Interviewer: The target is a DUF2380 domain-containing protein from Xanthobacteraceae.

Target sequence: MALRPFPFLPALAFLATLAGGAMAGEPPGVAIIDFTYSDSSGEPRDQTAEHQARLKAFMAALATDLAAGGRLRVVTPRCDPAPCILTAGAVPELAEAAKQAGADLLVVGGIHKMSTLVQMAKVEVVAVKAGRVVFQKLYTFRGDTDEAWRRAESFIAGQILTVPQD

Starting minibinder: DDELDELLEEFFGEIDEPLDADEAMARFREQFEPRLNGATKRERDELERVLRRLKRDFRRYGGEDYDDFDQ

Co-folded model of the target and the binder:
């Protein structure tokens, strides 16, 4: 009974090709456009300054969280006039501006106050080279407070980070 | 709308994290529909009005893309 000889190809050659796990590549770029804000709650109190400040903090936190640990590299697209603004039909132009700035992804969205208690947040991510929406979700979150918006931001950042990167 | 706020507080009062809107509507309907058993016509009409508003708001925000990519 003769065993077929299995030539032990040098397993060392296979192991030598695995040394470069932490190569210095740039993380994918992300351009983040300020989310829109709207309010149909019917709440009579003027909350404009409060919501403007809260949205500003939300957008700053989102940029920080997406860049955390070097997972994405935040880039600033250039628009004329500045700043880049999400309006109806603007996403193709914003995606081109993001691509020119070196982004792989464009993040757009909006927050809508539905009632005194509940907000909706829509998030859309575009792969700018493909010109294709690769993530689109609508969320609800409870509480029109700093803490609730911060928690929603942190959750949304985690959701965006699930988008496949090539 | 005090009635919508009370129902939303009852539903969302124990929810600690954001929800996908489709899941939120499905769970809301599951919690909400048993109340129709034994409800008066007035109570049923009111609850149905709230559900229609929620469906409309979710579709209005969830159903439209921000963009038209013609590739």

All structures and effects on binding here are computed predictions, with nothing measured in an assay.

What does Glu17His/Leu19Gly/Tyr61Thr do to the binder?

Designer: The modelled interface deteriorates sharply, and no reliable pose remains. Before the swaps, Tyr61 in helix 3 lies against the target's His112, Met120 and Leu138, loop residue Leu19 makes a backbone hydrogen bond with target Thr140, and Glu17 has no stable contact. Losing the ring or loosening the loop with glycine could each be responsible.

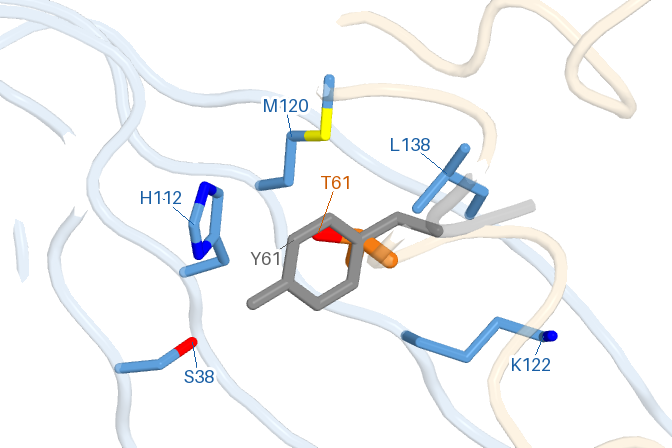
Tyr61Thr near target His112, Met120 and Leu138, with the old side chain gray, the new one orange and target residues blue. Dashes in these pictures mark polar contacts in a single prediction; only those that persist from model to model count as bonds in the text.

Interviewer: How about Phe58Leu/Tyr61Val/Glu64Phe?

Designer: It scores below the starting design, again with an uncertain pose. Phe58 in helix 3 originally covers target Met114, Met120 and Thr140, while loop residue Glu64 only grazes the target. Shrinking both Phe58 and Tyr61 plausibly leaves a largely hydrophobic patch underfilled.

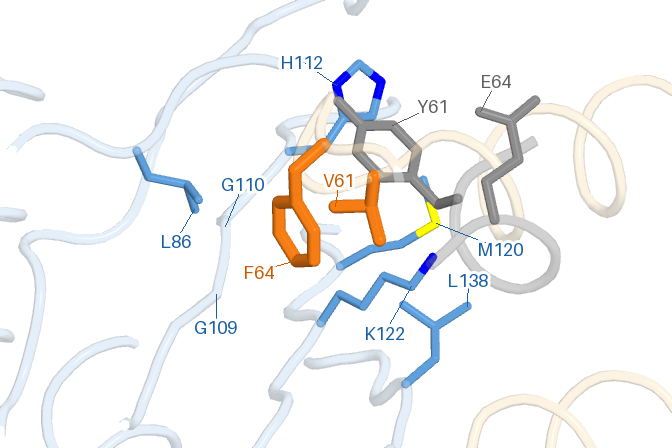
Tyr61Val and Glu64Phe with target His112, Met120, Lys122 and Leu138.

Interviewer: And Asp20Glu/Tyr61Phe?

Designer: This pair is expected to enhance affinity, and it becomes the best design so far. In the loop, Glu20 keeps aspartate's salt bridge to target Lys137, and its longer chain also rests against Lys137 and Tyr139. Phe61 retains tyrosine's partners and adds target Gly110, Ile111, Ala121 and Lys122, although the binder's Tyr66 loses some contacts. Dropping the hydroxyl may let the ring settle closer, but either swap could supply the gain.

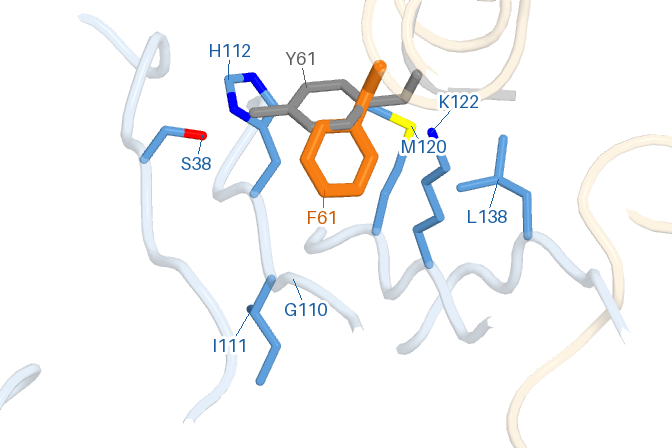
Tyr61Phe among target Gly110, Ile111, His112, Met120, Lys122 and Leu138.

Interviewer: With those two carried forward, what does Ala24Leu/Phe61Met do?

Designer: It is inferior by the score. Leu24 in helix 2 leans on target Thr140, which alanine only brushes. Met61 gains a backbone hydrogen bond to target Lys122 but gives up packing with Gly110, Ile111, Ala121 and Lys122. A flexible chain may fill this site less well than a flat ring.

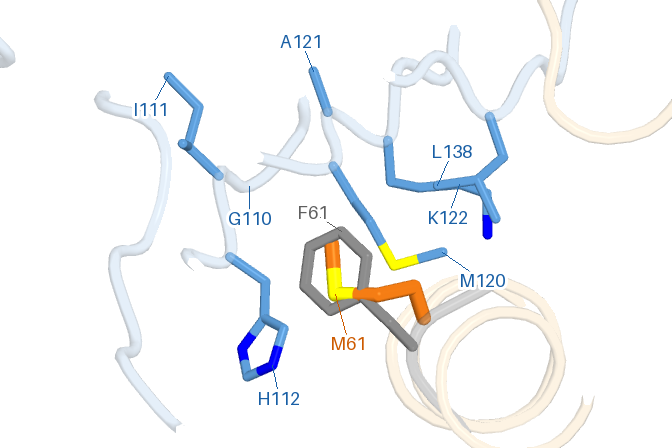
Phe61Met with target Gly110, Ile111, His112, Met120 and Lys122.

Interviewer: What about Ala21Val/Asp70Leu?

Designer: Predicted affinity is reduced. Val21 in helix 2 keeps alanine's backbone hydrogen bond and packing with target Leu138 and adds Tyr139, while Leu70 in the previously free end of the tail meets target Glu124. These extra contacts don't explain the decline, though valine's weak helix preference might contribute.

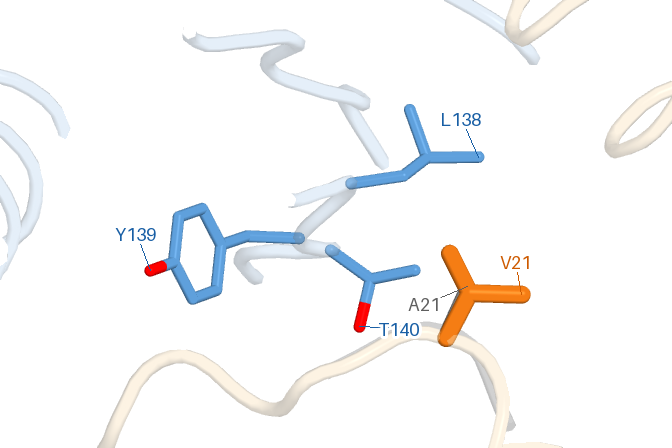
Ala21Val beside target Leu138, Tyr139 and Thr140.

Interviewer: How does Pro18Lys/Asp70Arg fare?

Designer: The modelled interface deteriorates, and the binder shifts. Pro18 in the loop nestles against target Phe141, Ala152 and Phe155, whereas Lys18 moves to Leu138, and the binder's Leu19 loses its backbone bond to Thr140. Position 70 makes no lasting contact either way. Proline probably both suits that nonpolar patch and holds the loop in register.

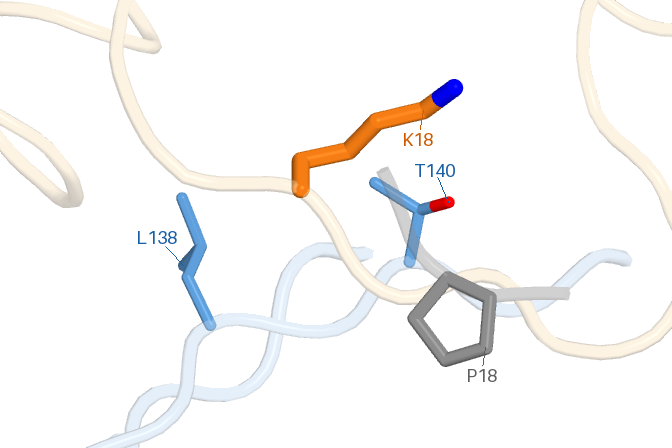
Pro18Lys near target Leu138 and Thr140, with the old binder laid onto the new pose.

Interviewer: What happens with Ile15Tyr/Pro18Glu?

Designer: It scores far below the best design so far, with no dependable pose. Ile15 in the loop has only a glancing contact with target Arg142 to lose. A carboxylate in proline's place would be poorly suited to the target's phenylalanines, though the bulky tyrosine may share the blame.

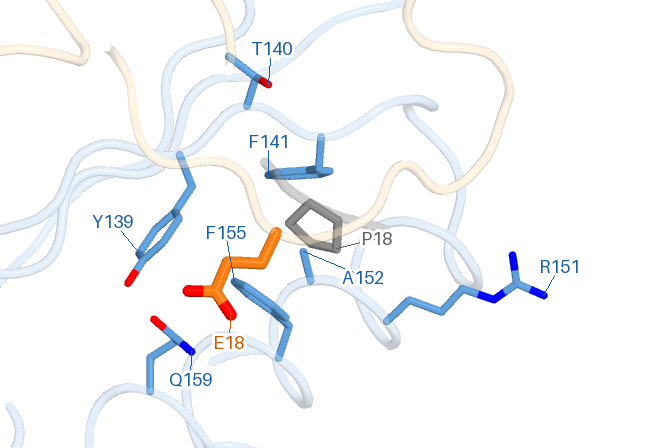
Pro18Glu near target Phe141, Ala152 and Phe155, with the mutant laid onto the earlier design's pose.

Interviewer: And Leu8Ile/Gln71Asp?

Designer: The pair is expected to reduce affinity. Leu8 in helix 1 touches target Met114 and Val118, but isoleucine reaches only Val118, and the binder's Phe12 stops packing against Arg142. Position 71 stays free of steady contacts. Branching close to the backbone may spoil the fit of this helix.

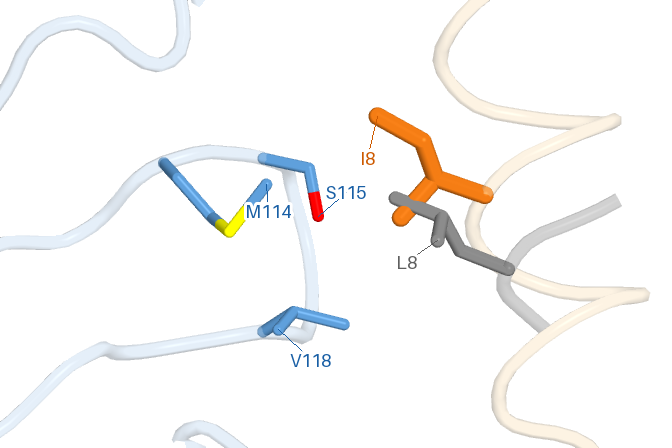
Leu8Ile with target Met114, Ser115 and Val118.

Interviewer: What does Asp16Tyr do by itself?

Designer: It is inferior by the score. Asp16 in the loop only skims target Arg142 and Arg151. Tyr16 forms backbone hydrogen bonds with target Thr140, but the pose moves and the binder's Pro18 leaves Phe141. The new bonds seem not to repay that rearrangement.

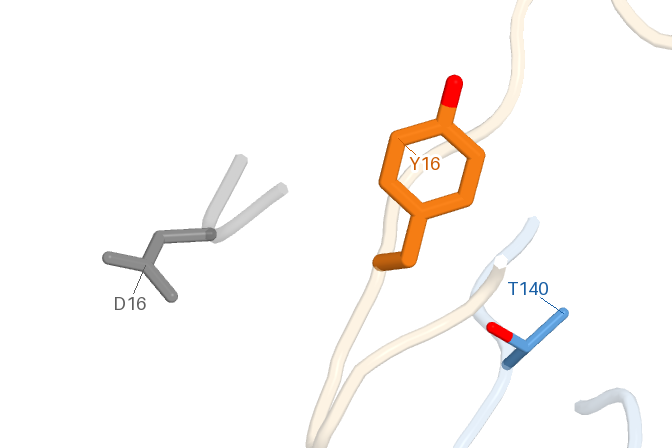
Asp16Tyr beside target Thr140, with the old binder laid onto the new pose.

Interviewer: How about Glu9Asp/Pro18His?

Designer: The modelled interface deteriorates severely, leaving the binder's placement uncertain. Glu9 in helix 1 normally rests on target Leu117, which the shorter aspartate might not reach. Every mutant replacing Pro18 has lost ground, suggesting that its compact, rigid ring matters, although each carries a second swap.

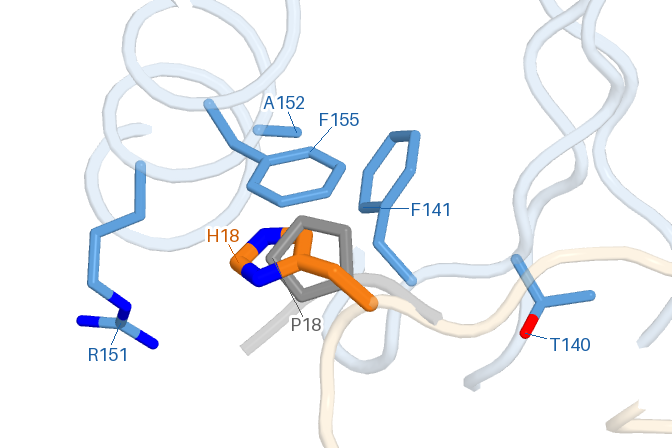
Pro18His near target Phe141, Ala152 and Phe155.

Interviewer: And Ala24Leu alone?

Designer: The score is essentially unchanged, so it isn't kept. Leucine again gains packing on target Thr140, but the binder's Phe12 loses its own contact there, perhaps an even trade. This points to Phe61Met as the likely liability in the earlier pair.

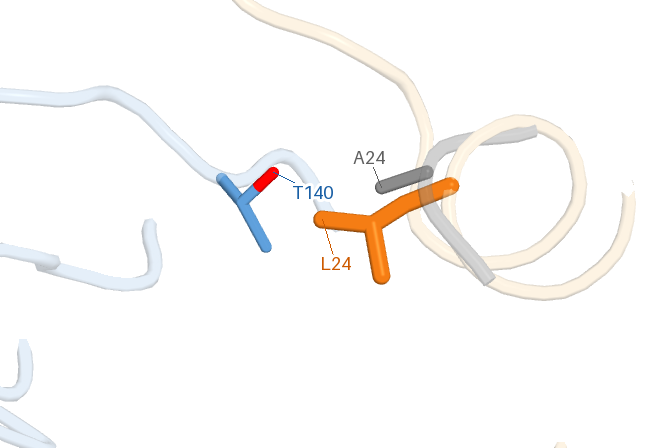
Ala24Leu beside target Thr140.

Interviewer: What about Arg53Lys?

Designer: It scores about level with the best design so far and isn't adopted. Arg53 in helix 3 has no stable contact in that design, and lysine merely grazes target Ser40 and Met114. The charge is preserved and little else changes.

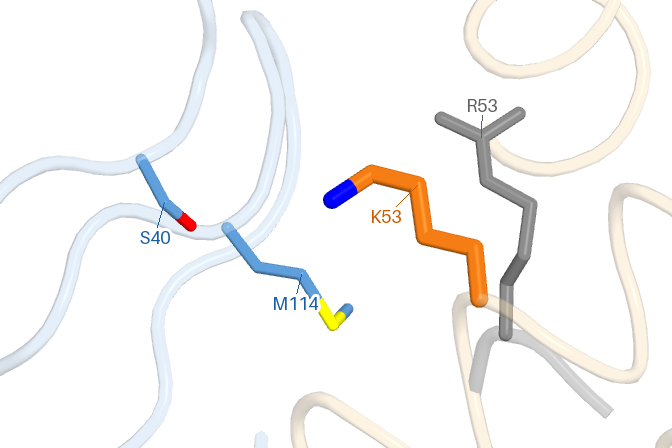
Arg53Lys near target Ser40 and Met114.

Interviewer: How does Leu19Phe/Ala21Leu come out?

Designer: It is far inferior by the score, and no convincing pose emerges. The original residues make backbone hydrogen bonds to target Thr140 and Leu138, along the edge of a strand. Such pairing needs a close approach, which bulkier side chains may obstruct.

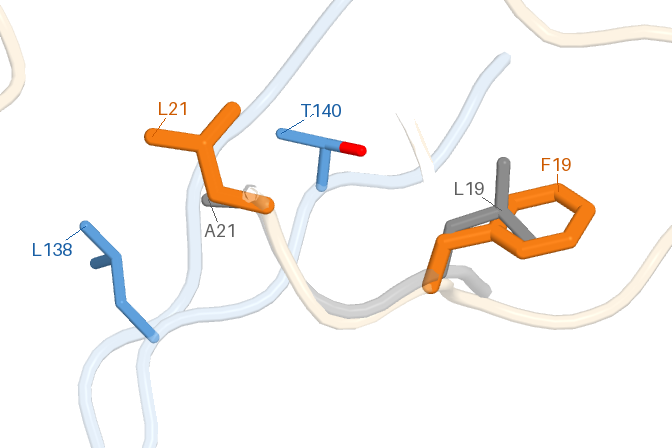
Ala21Leu and Leu19Phe with target Leu138 and Thr140.

Interviewer: What of Phe12His/Ile15His/Glu20Ser?

Designer: Affinity is expected to fall. Phe12 in helix 1 lies against target Val118, Thr140 and Arg142. Histidine gains a hydrogen bond to Thr140 and contact with Phe141 but abandons Val118. His15 has no steady partner, and Ser20 forfeits the salt bridge to target Lys137. Lost hydrophobic cover and lost charge pairing are both plausible causes.

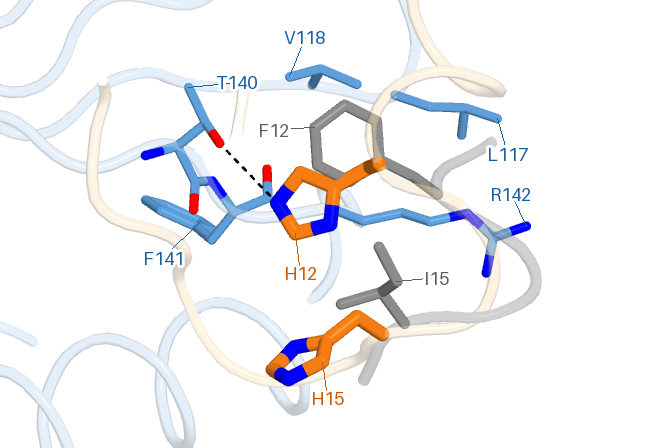
Phe12His and Ile15His with target Val118, Thr140, Phe141 and Arg142.

Interviewer: And Phe12Trp/Ala24Arg?

Designer: This mutant scores below the best design so far. Trp12 keeps target Val118 and Thr140 but loses the packing and backbone hydrogen bond with Arg142, and the binder's Leu8 comes off Val118. Arg24 adds hydrogen bonds to Thr140, yet they evidently don't compensate. The larger ring may displace helix 1.

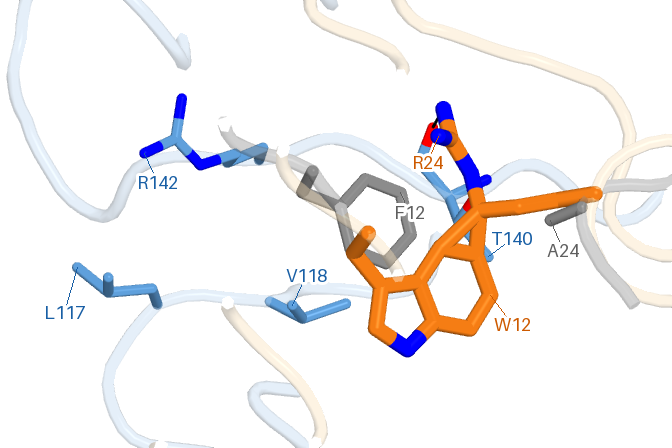
Phe12Trp and Ala24Arg with target Val118, Thr140 and Arg142.

Interviewer: What does Gly13Asp/Leu51Lys/Arg53Lys do?

Designer: The modelled interface improves, and all three swaps are carried forward. Just after helix 1, Asp13 forms a salt bridge with target Arg142, which glycine hardly touches. Lys53 now hydrogen-bonds to the backbone of target Ser40 and Met114, and the binder's Asp57 also bonds to Ser40. Position 51 in helix 3 remains without steady contact. Since Arg53Lys alone is neutral, the salt bridge is an appealing explanation, but the swaps may act together.

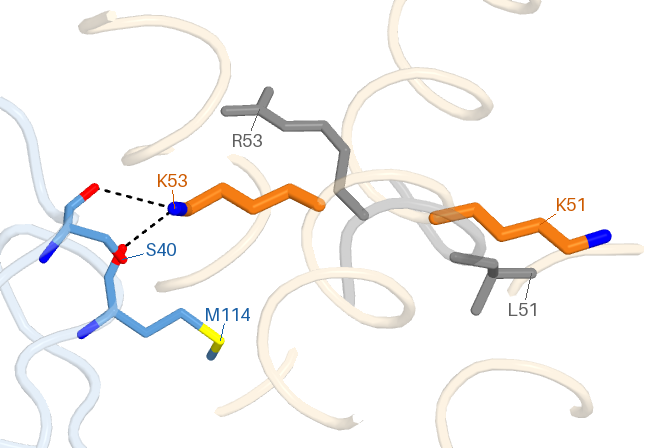
Arg53Lys and Leu51Lys, shown with target Ser40 and Met114.

Interviewer: From there, how does Gly63Leu/Tyr66Arg fare?

Designer: It is expected to reduce affinity greatly. In the loop after helix 3, Tyr66 lies against target Leu138. Arginine loses that contact, and Leu63 takes it up where glycine had none. Leucine may be a poor substitute for the ring, or the turn may need glycine's flexibility.

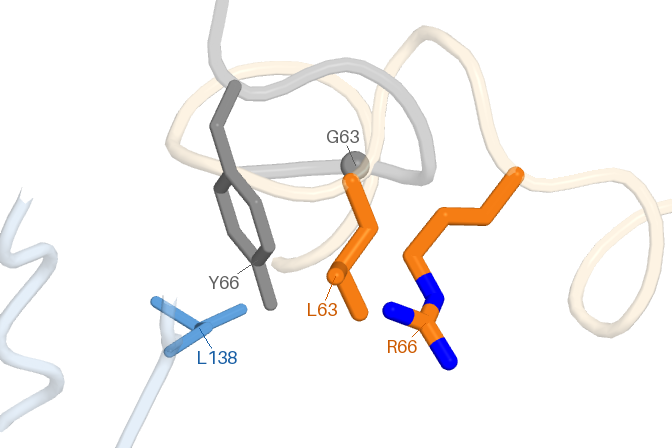
Tyr66Arg and Gly63Leu near target Leu138, with the old binder laid onto the new pose.

Interviewer: And Leu19Glu?

Designer: It is far superior by the score and is kept. Glu19 makes the same backbone hydrogen bond with target Thr140 as leucine, while in helix 1 the binder's Asp5 and Glu9 gain contacts with target Ser115. The local contacts don't explain so large a gain. Perhaps a polar side chain is more comfortable at a position that binds through its backbone.

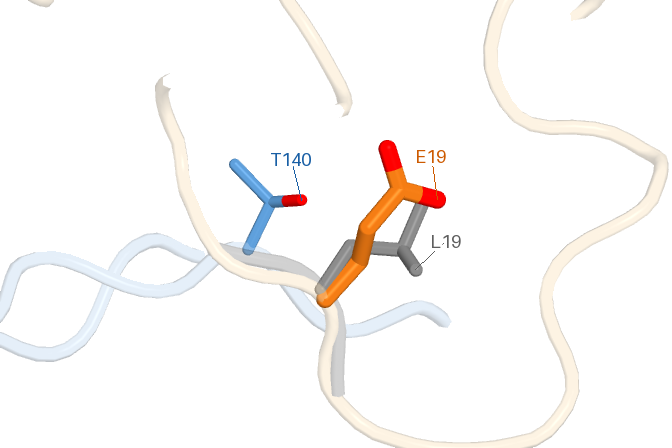
Leu19Glu beside target Thr140.

Interviewer: Which design is best overall?

Designer: The one with Gly13Asp/Leu19Glu/Asp20Glu/Leu51Lys/Arg53Lys/Tyr61Phe. It scores far above the start, and its interface is confidently predicted.

Final sequence: DDELDELLEEFFDEIDEPEEADEAMARFREQFEPRLNGATKRERDELERVKRKLKRDFRRFGGEDYDDFDQ

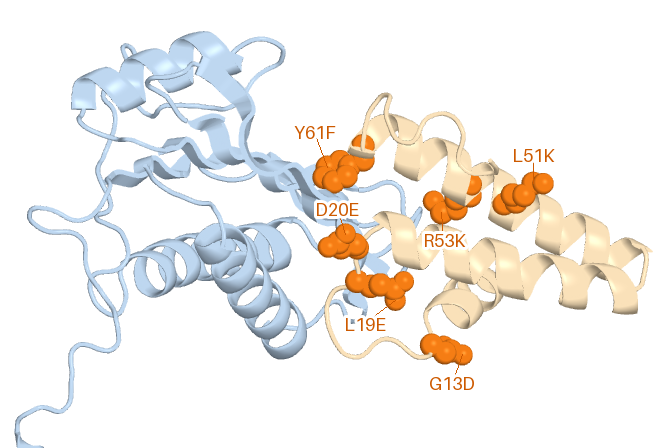
The whole final complex, with the target pale blue, the binder pale orange and side chains that differ from the start as orange spheres.

Interviewer: So what does this target want from a binder?

Designer: The predictions favor phenylalanines at binder positions 12, 58 and 61, covering the target's Met114, Val118, Met120, Leu138 and Thr140, with Tyr66 also against Leu138. They favor Pro18 on the target's Phe141 and Phe155, followed by backbone pairing from Glu19 and a small Ala21 to the strand bearing Leu138 and Thr140.

Around that core, the favored design pairs acidic binder residues with basic target ones, Asp13 with Arg142 and Glu20 with Lys137. Its Asp5, Glu9, Lys53 and Asp57 hydrogen-bond to the target's loops at Ser40 and Met114 to Leu117.

Many swaps come in groups, so individual blame is tentative. Still, the predictions argue against replacing the aromatic residues or Pro18, putting bulky hydrophobic side chains at 16, 19 or 21, and adding contacts at the cost of shifting the pose.